Substitutions in a minibinder against a VapC toxin

The target was a type II toxin-antitoxin system VapC family toxin from an Acidobacteriota bacterium.

Target sequence: MRILLDTHVLIWYLEGNQGLSRTNRQKIVDPDNEIFFSLAGFWEIAIKAGTNKLKISRSLSEILQQLSAQSIQVLNIQPGHILQLATLPFHHRDPFDRMMIAQAQVEFLPVLTHDSAFADYGIKLI

Starting binder, an 85-residue miniprotein: LSEEQLDRALDELDEMFQAMFDFAEANRSDEFIDSFVEFYAALNEFFDLVIRELRRRGGTRLARRFEDRRREKAEQVERLRRRRR

Folding the sequences together gives this model.
Amino acid sequence: MRILLDTHVLIWYLEGNQGLSRTNRQKIVDPDNEIFFSLAGFWEIAIKAGTNKLKISRSLSEILQQLSAQSIQVLNIQPGHILQLATLPFHHRDPFDRMMIAQAQVEFLPVLTHDSAFADYGIKLI
Amino acid sequence: LSEEQLDRALDELDEMFQAMFDFAEANRSDEFIDSFVEFYAALNEFFDLVIRELRRRGGTRLARRFEDRRREKAEQVERLRRRRR
């Protein structure tokens, strides 16, 4: 199964945070699953780290190393993703979340998220 | 895409670009700058597609707005590249 992680799920996974359920953690570690994380999500972490100091215990370079070490694939932003972003109904205000949603739509990726607002875009949620 | 959707998309992409640019400029690591430049390349391709379509439709005012924003971003990226040392 191919799975796109939202930003909070990734942070919880890397930090061992109990906000991520045992069932969902097992989906991420399952070798039969392909795990993706958006470049938009990485930039969201980078930009917001300075305003929410309690959310991240790791450096950005440590996060990048862990993505590679755990075979989590970074989904780059392509012009087609940007075009899709322009078509989205306005259910969210955060452009990084909207880009991630646009990528999920273009790439036909179900999203592992705790944000029910993602459901408003008609993508499959896990 | 309607011109209203494209106008809103431009504003949203400007917000993303500026937030990423400000972070990359403040932190000046090769990894962040390289990643930002990859996003910028994708954004440029999107701008090229939209500008071509807007001019084909006769939407000259919006096409110029996109062209001006692309020029501004190109200048910012060039300054960022020069300060990489």

All structures and effects described here were computed, and none was measured in an experiment.

1. The first mutant was M20W+E31M+F36Y. In the starting binder, M20 lay against target W43 and F96, F36 also rested on W43, and E31 only grazed target L64. The mutant was predicted to be far less able to bind, and the starting design remained the current lead. No reliable complex emerged, so there were no new contacts to inspect. Enlarging two side chains beside the target's W43 may have crowded that spot, but the three substitutions could not be judged separately.

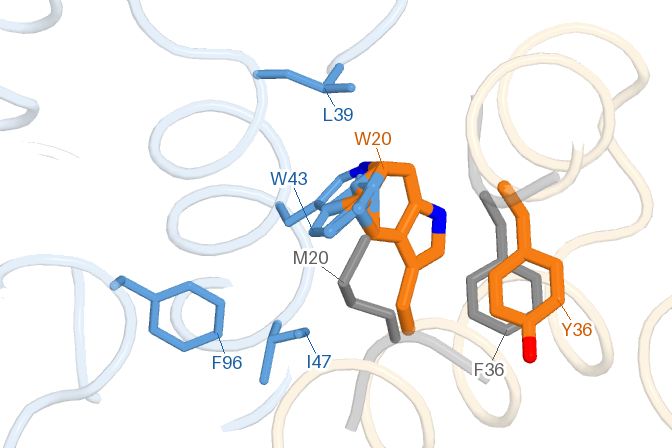
M20W and F36Y near target L39, W43, I47 and F96, with old side chains in gray, new ones in orange and target residues in blue. Throughout, dashed lines are the polar contacts of just the one model drawn; the text follows the consensus of the predictions, so the two can differ.

2. R8V replaced an arginine in the binder's first helix that just brushed target F90. Its predicted binding underperformed the current lead. The valine did settle against F90, so the contacts did not explain the decline. A new hydrophobic contact was no guarantee of a better score.

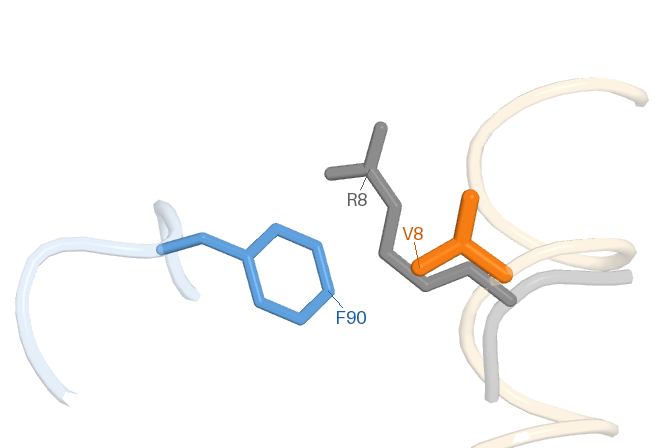
R8V beside target F90.

3. E12S shortened a first-helix glutamate that lay against target L85, P95 and R98 and formed a salt bridge with that arginine. In the model, this appeared to impair binding. Serine hardly reached any of the three residues, the salt bridge was gone, and binder F23 lost contact with target L60. Glutamate probably suited the site because it offered both length for packing and a negative charge for R98.

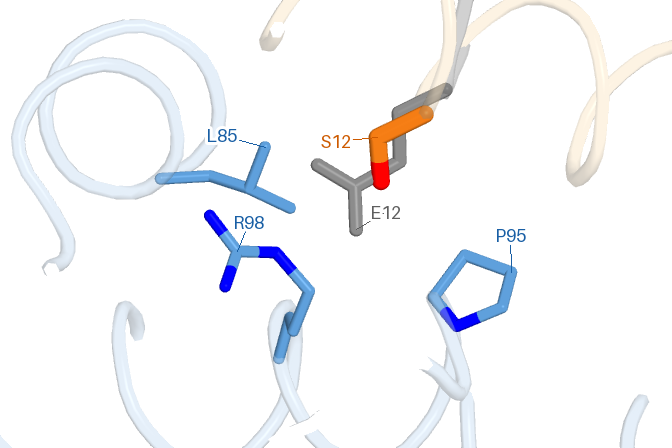
E12S with target L85, P95 and R98.

4. L1K+F36Q+L43M altered three hydrophobic binder residues: L1, which touched target A86 and T87; F36, on target W43; and L43, on target I82. This mutant was expected to bind much more weakly than the current lead. It could not be placed on the target with any confidence. Putting a charged and a polar side chain where nonpolar ones had made contact was a plausible cause, though no single substitution could be blamed.

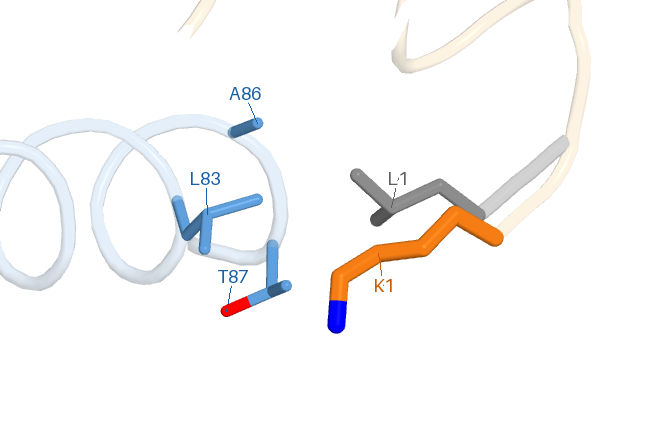
L1K near target L83, A86 and T87.

5. F46M swapped out a phenylalanine in the binder's second helix that sat against target I82 and L83. Scored against the current lead, its predicted binding was judged worse. Methionine reached the same two residues, while binder F23 again let go of target L60. The contacts offered little explanation, but a flat, rigid ring may have covered this patch better than a flexible chain.

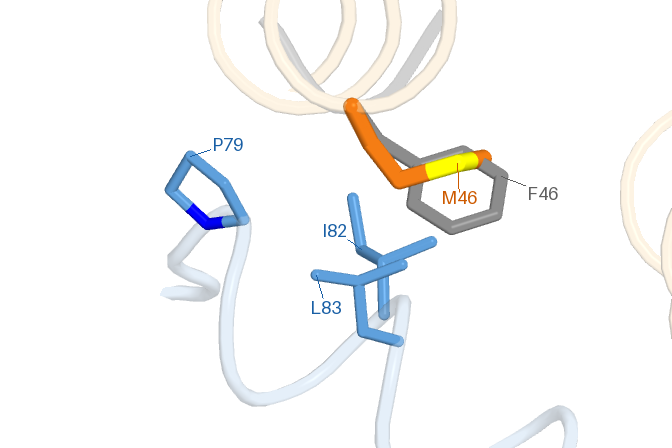
F46M with target P79, I82 and L83.

6. Next came E15L+S35L+L43W. Binder E15 had leaned on target P95, S35 had touched and hydrogen-bonded to target W43, and L43 had met target I82. The mutant was modeled as a weaker binder than the current lead. L15 made no lasting contact, the new tryptophan only skimmed I82, and L35 lay against target F42 and W43 without the hydrogen bond. Elsewhere, binder L1, R8 and A19 picked up target L83, F90 and I47, respectively, while F23 lost I47. The added greasy surface apparently did not make up for the interactions it displaced.

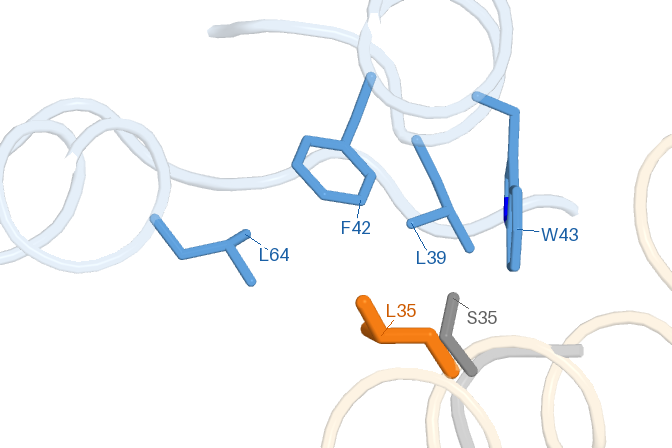
S35L among target L39, F42, W43 and L64.

7. In L1A+F32H+E38A, the binder residues replaced were L1, on target A86 and T87; F32, on target F42 and L60; and E38, which lightly touched target N76. The combination was predicted to leave the binder far less able to bind. A1 kept only a faint contact with T87, H32 held L60 but not F42, and A38 had no consistent partner. Binder E15 and A42 also came away from target P95 and P79. The loss probably reflected thinner packing in several places, including a more polar ring in a hydrophobic site.

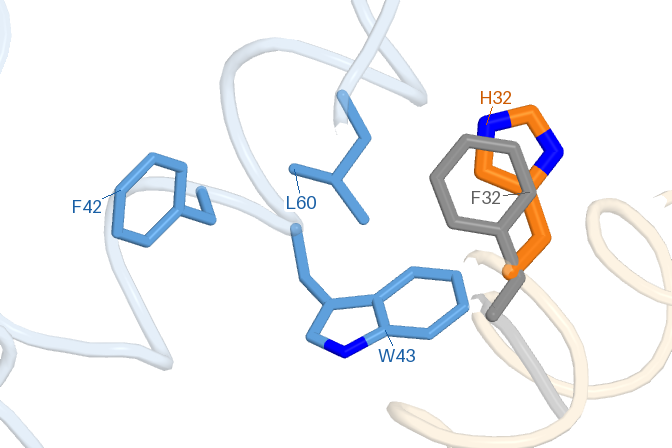
F32H with target F42, W43 and L60.

8. F39V changed a second-helix phenylalanine that rested on target I77. Its computed binding fell short of the current lead's. Valine made only glancing contact with target L39 and I77, and binder F23 lost target L60. Since valine is also nonpolar, the likely problem was reach: this position seemed to need a side chain large enough to span the gap to I77.

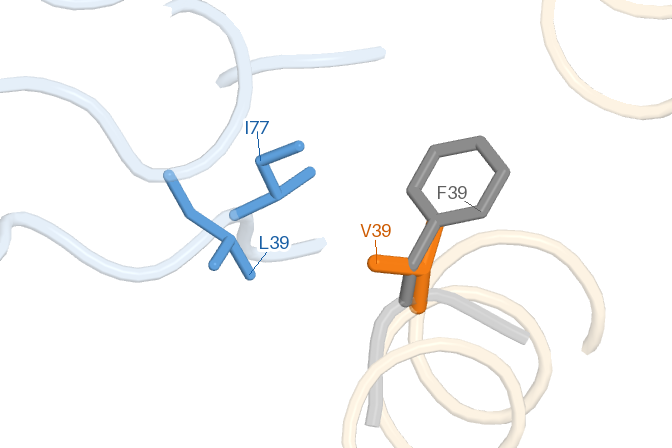
F39V beside target L39 and I77.

9. L1D+M16L+F46E touched three separate parts of the interface. Binder L1 had contacted target A86 and T87, M16 had nestled among target P95, F96 and M99, and F46 had covered target I82 and L83. As modeled, these substitutions severely impaired binding, and no trustworthy bound arrangement was found. A carboxylate is costly to bury against nonpolar side chains, which made F46E a natural suspect, but L1D and the branched leucine at 16 could also have contributed.

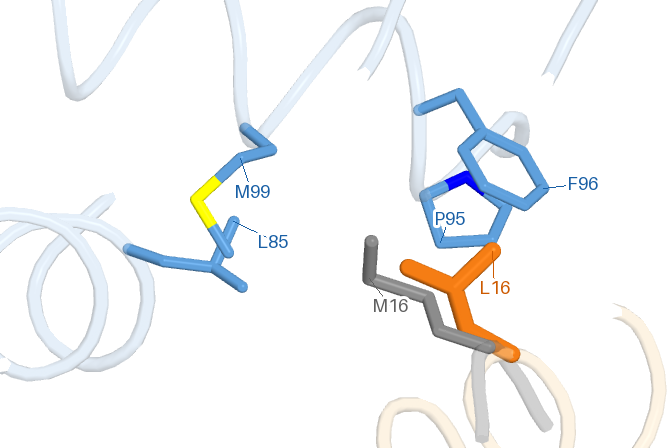
M16L, laid onto the earlier design's pose, with target L85, P95, F96 and M99.

10. E12F+F32L+F36Q replaced the binder's salt-bridging E12, along with F32, on target F42 and L60, and F36, on target W43. Compared with the current lead, much weaker binding was expected. F12 lay against target F90, R93 and R98, giving up L85, P95 and the salt bridge. L32 left its former partners for W43, which Q36 also touched. Binder R8, L13 and M16 gained target F90, L85 and A40, respectively. The outcome fitted the earlier sign that position 12 favored an acid, although the loss of two aromatic rings may have mattered as much.

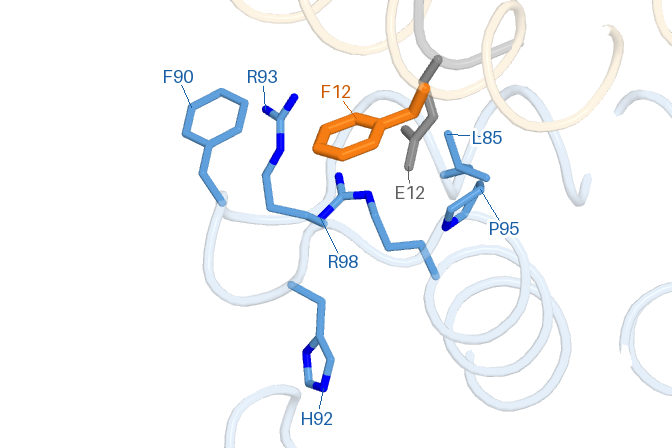
E12F with target L85, F90, H92, R93, P95 and R98.

11. L13I+F32L+A42L exchanged nonpolar residues for other nonpolar ones. Binder L13 had touched target I82, F32 had touched target F42 and L60, and A42 had sat against target Q78 and P79. The mutant's predicted binding was judged far worse. I13 kept I82, L32 held L60 but traded F42 for W43, and L42 only brushed target I77, Q78 and P79. Binder F23 lost target W43 and L60 and gained G50, L1 lost A86, and R8 and F46 gained F90 and P79. Such scattered changes suggested a shifted fit, perhaps because leucine was too bulky for position 42 or a poor stand-in for the ring at 32.

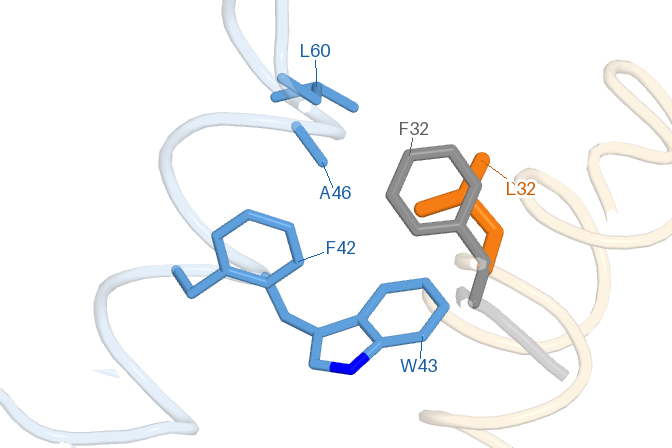
F32L with target F42, W43, A46 and L60.

12. E31F replaced the second-helix glutamate that only grazed target L64. The mutant was predicted to be a stronger binder, and it became the current lead. The phenylalanine lay against both target F42 and L64, and binder R8 also came to rest on target F90. A charged residue had been doing little beside a hydrophobic patch, and the ring probably helped by covering that patch.

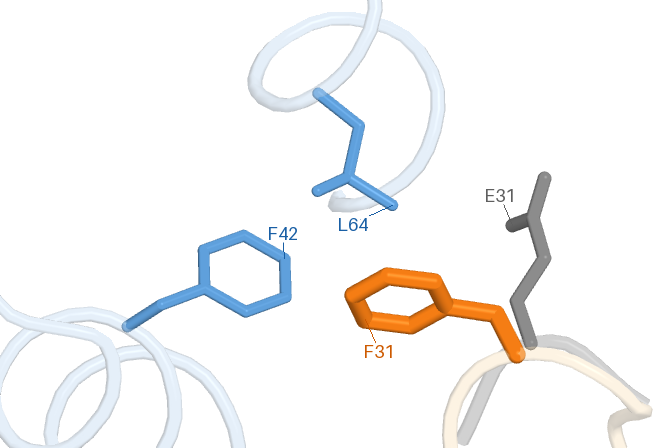
E31F beside target F42 and L64.

13. R8D reversed the charge of the binder arginine that now touched target F90. According to the prediction, this left the binder about as able to bind as before, and the E31F design stayed the current lead. Aspartate made no persistent contact with the target. The F90 contact therefore seemed dispensable, which also suggested that the previous gain came from the new ring itself.

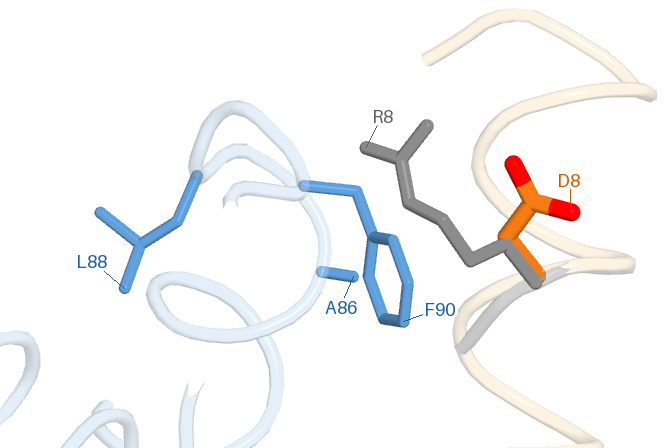
R8D near target A86, L88 and F90.

14. R8D+A42D+R81V repeated that substitution and added two more. Binder A42 had been close against target Q78 and P79, while R81, in the third helix, had no regular target contact. Modeled binding underperformed the current lead. D42 still touched Q78 and P79, and neither D8 nor V81 engaged the target. Because R8D alone had been neutral, suspicion fell on the other two. Aspartate may have been awkward to bury at position 42, though an indirect effect of R81V could not be excluded.

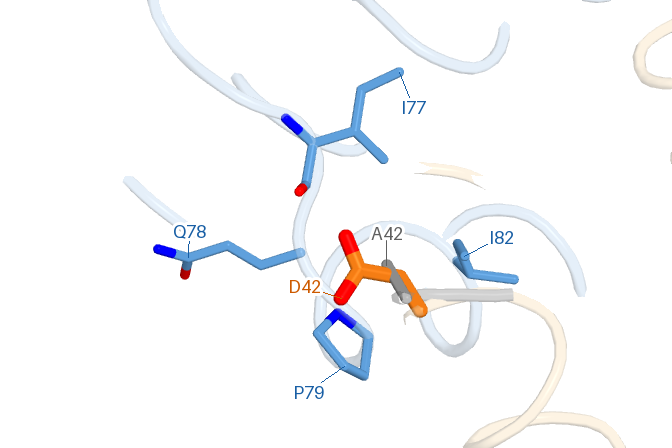
A42D with target I77, Q78, P79 and I82.

15. L1M+F23W+F46Y made three conservative swaps. In the current lead, binder L1 touched target A86 and T87, F23 touched target W43, A46 and I47, and F46 touched target I82 and L83. In the model, binding appeared essentially unaffected, and the substitutions were not kept. All three residues retained their partners. W23 added target L60 and a hydrogen bond to the backbone of target A46, while Y46 added A86. These sites seemed to tolerate similar chemistry without rewarding the extra contacts, although opposing effects could have canceled.

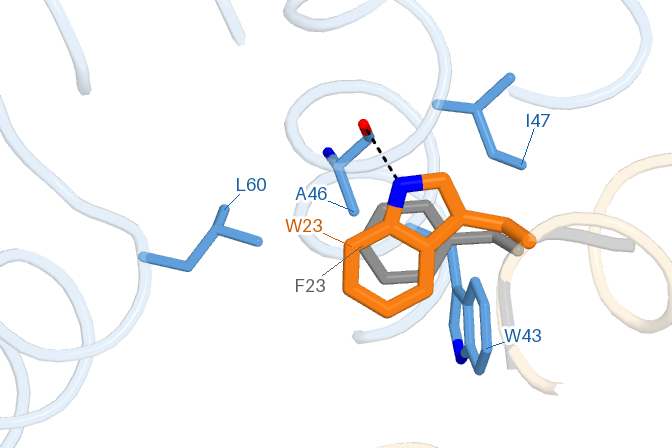
F23W with target W43, A46, I47 and L60.

16. D34R+S35T+E45V lay entirely in the binder's second helix. D34 had no stable target contact, S35 touched and hydrogen-bonded to target W43, and E45 rested on target P79. The mutant was expected to bind more tightly, and it took over as the current lead. T35 kept the hydrogen bond and now leaned on target L39, V45 stayed on P79, and R34 remained without a partner. Binder L13 also gained target L85. Threonine offers a methyl group while keeping the hydroxyl, and valine is a reasonable nonpolar match for proline. Either could have helped, as could the change in surface charge, so the credit belonged to the set.

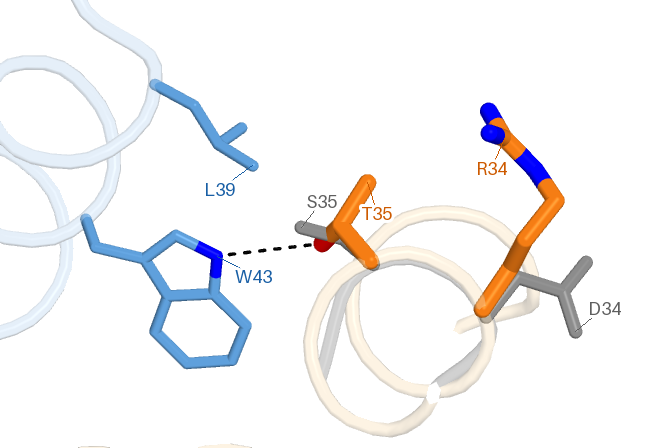
S35T and D34R near target L39 and W43.

17. F31V+F39A+L43G shrank three binder side chains: F31, on target F42 and L64; F39, on target I77; and L43, on target I82. Against the current lead, predicted binding was judged far worse. V31 kept only L64, while A39 and G43 scarcely reached their old partners. Binder F23, T35 and A42 gained target L60, W43 and I77, respectively, but L13, E15 and M16 lost L85, P95 and M99. Stripping so much nonpolar bulk probably hollowed out the interface, and glycine may also have loosened the helix.

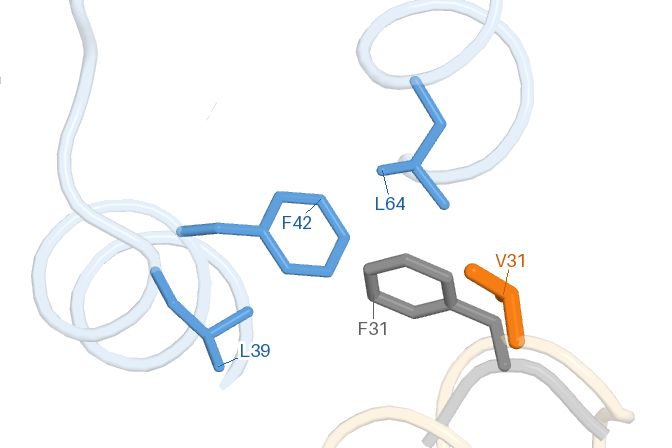
F31V with target L39, F42 and L64.

The best design overall was mutant 16, which carried E31F+D34R+S35T+E45V. It had a confidently modeled interface and was predicted to bind better than the starting design.

Final binder: LSEEQLDRALDELDEMFQAMFDFAEANRSDFFIRTFVEFYAALNVFFDLVIRELRRRGGTRLARRFEDRRREKAEQVERLRRRRR

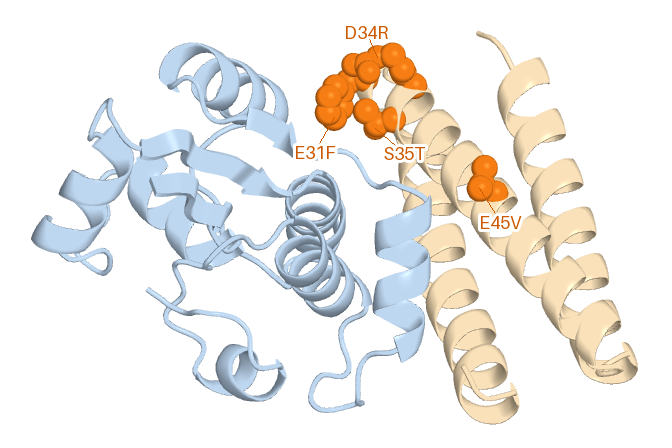
The whole final complex, with the target in pale blue, the binder in pale orange and the side chains that differ from the start as orange spheres.

For this target, the predictions favor a broad hydrophobic face on the binder's first two helices. Around target F42, W43, L60 and L64, they favor aromatic rings at binder positions 23, 31, 32 and 36, with the clearest evidence for phenylalanine at 31. Along target I77 to L83, they favor a large side chain at binder 39, a ring at 46 and a small, uncharged residue at 42. The best design also kept leucines at 1, 13 and 43 and methionines at 16 and 20, and gained valine at 45, though none of these was tested alone.

Two polar interactions appear worth preserving: glutamate at binder 12 paired with target R98, and a small hydroxyl-bearing residue at binder 35 hydrogen-bonded to target W43. The predictions argue against shrinking the hydrophobic anchors, replacing them with charged or polar residues, or giving up those polar interactions for more bulk. They also offer no reward for chasing target F90 from binder position 8, where aspartate was tolerated and valine was predicted to weaken binding.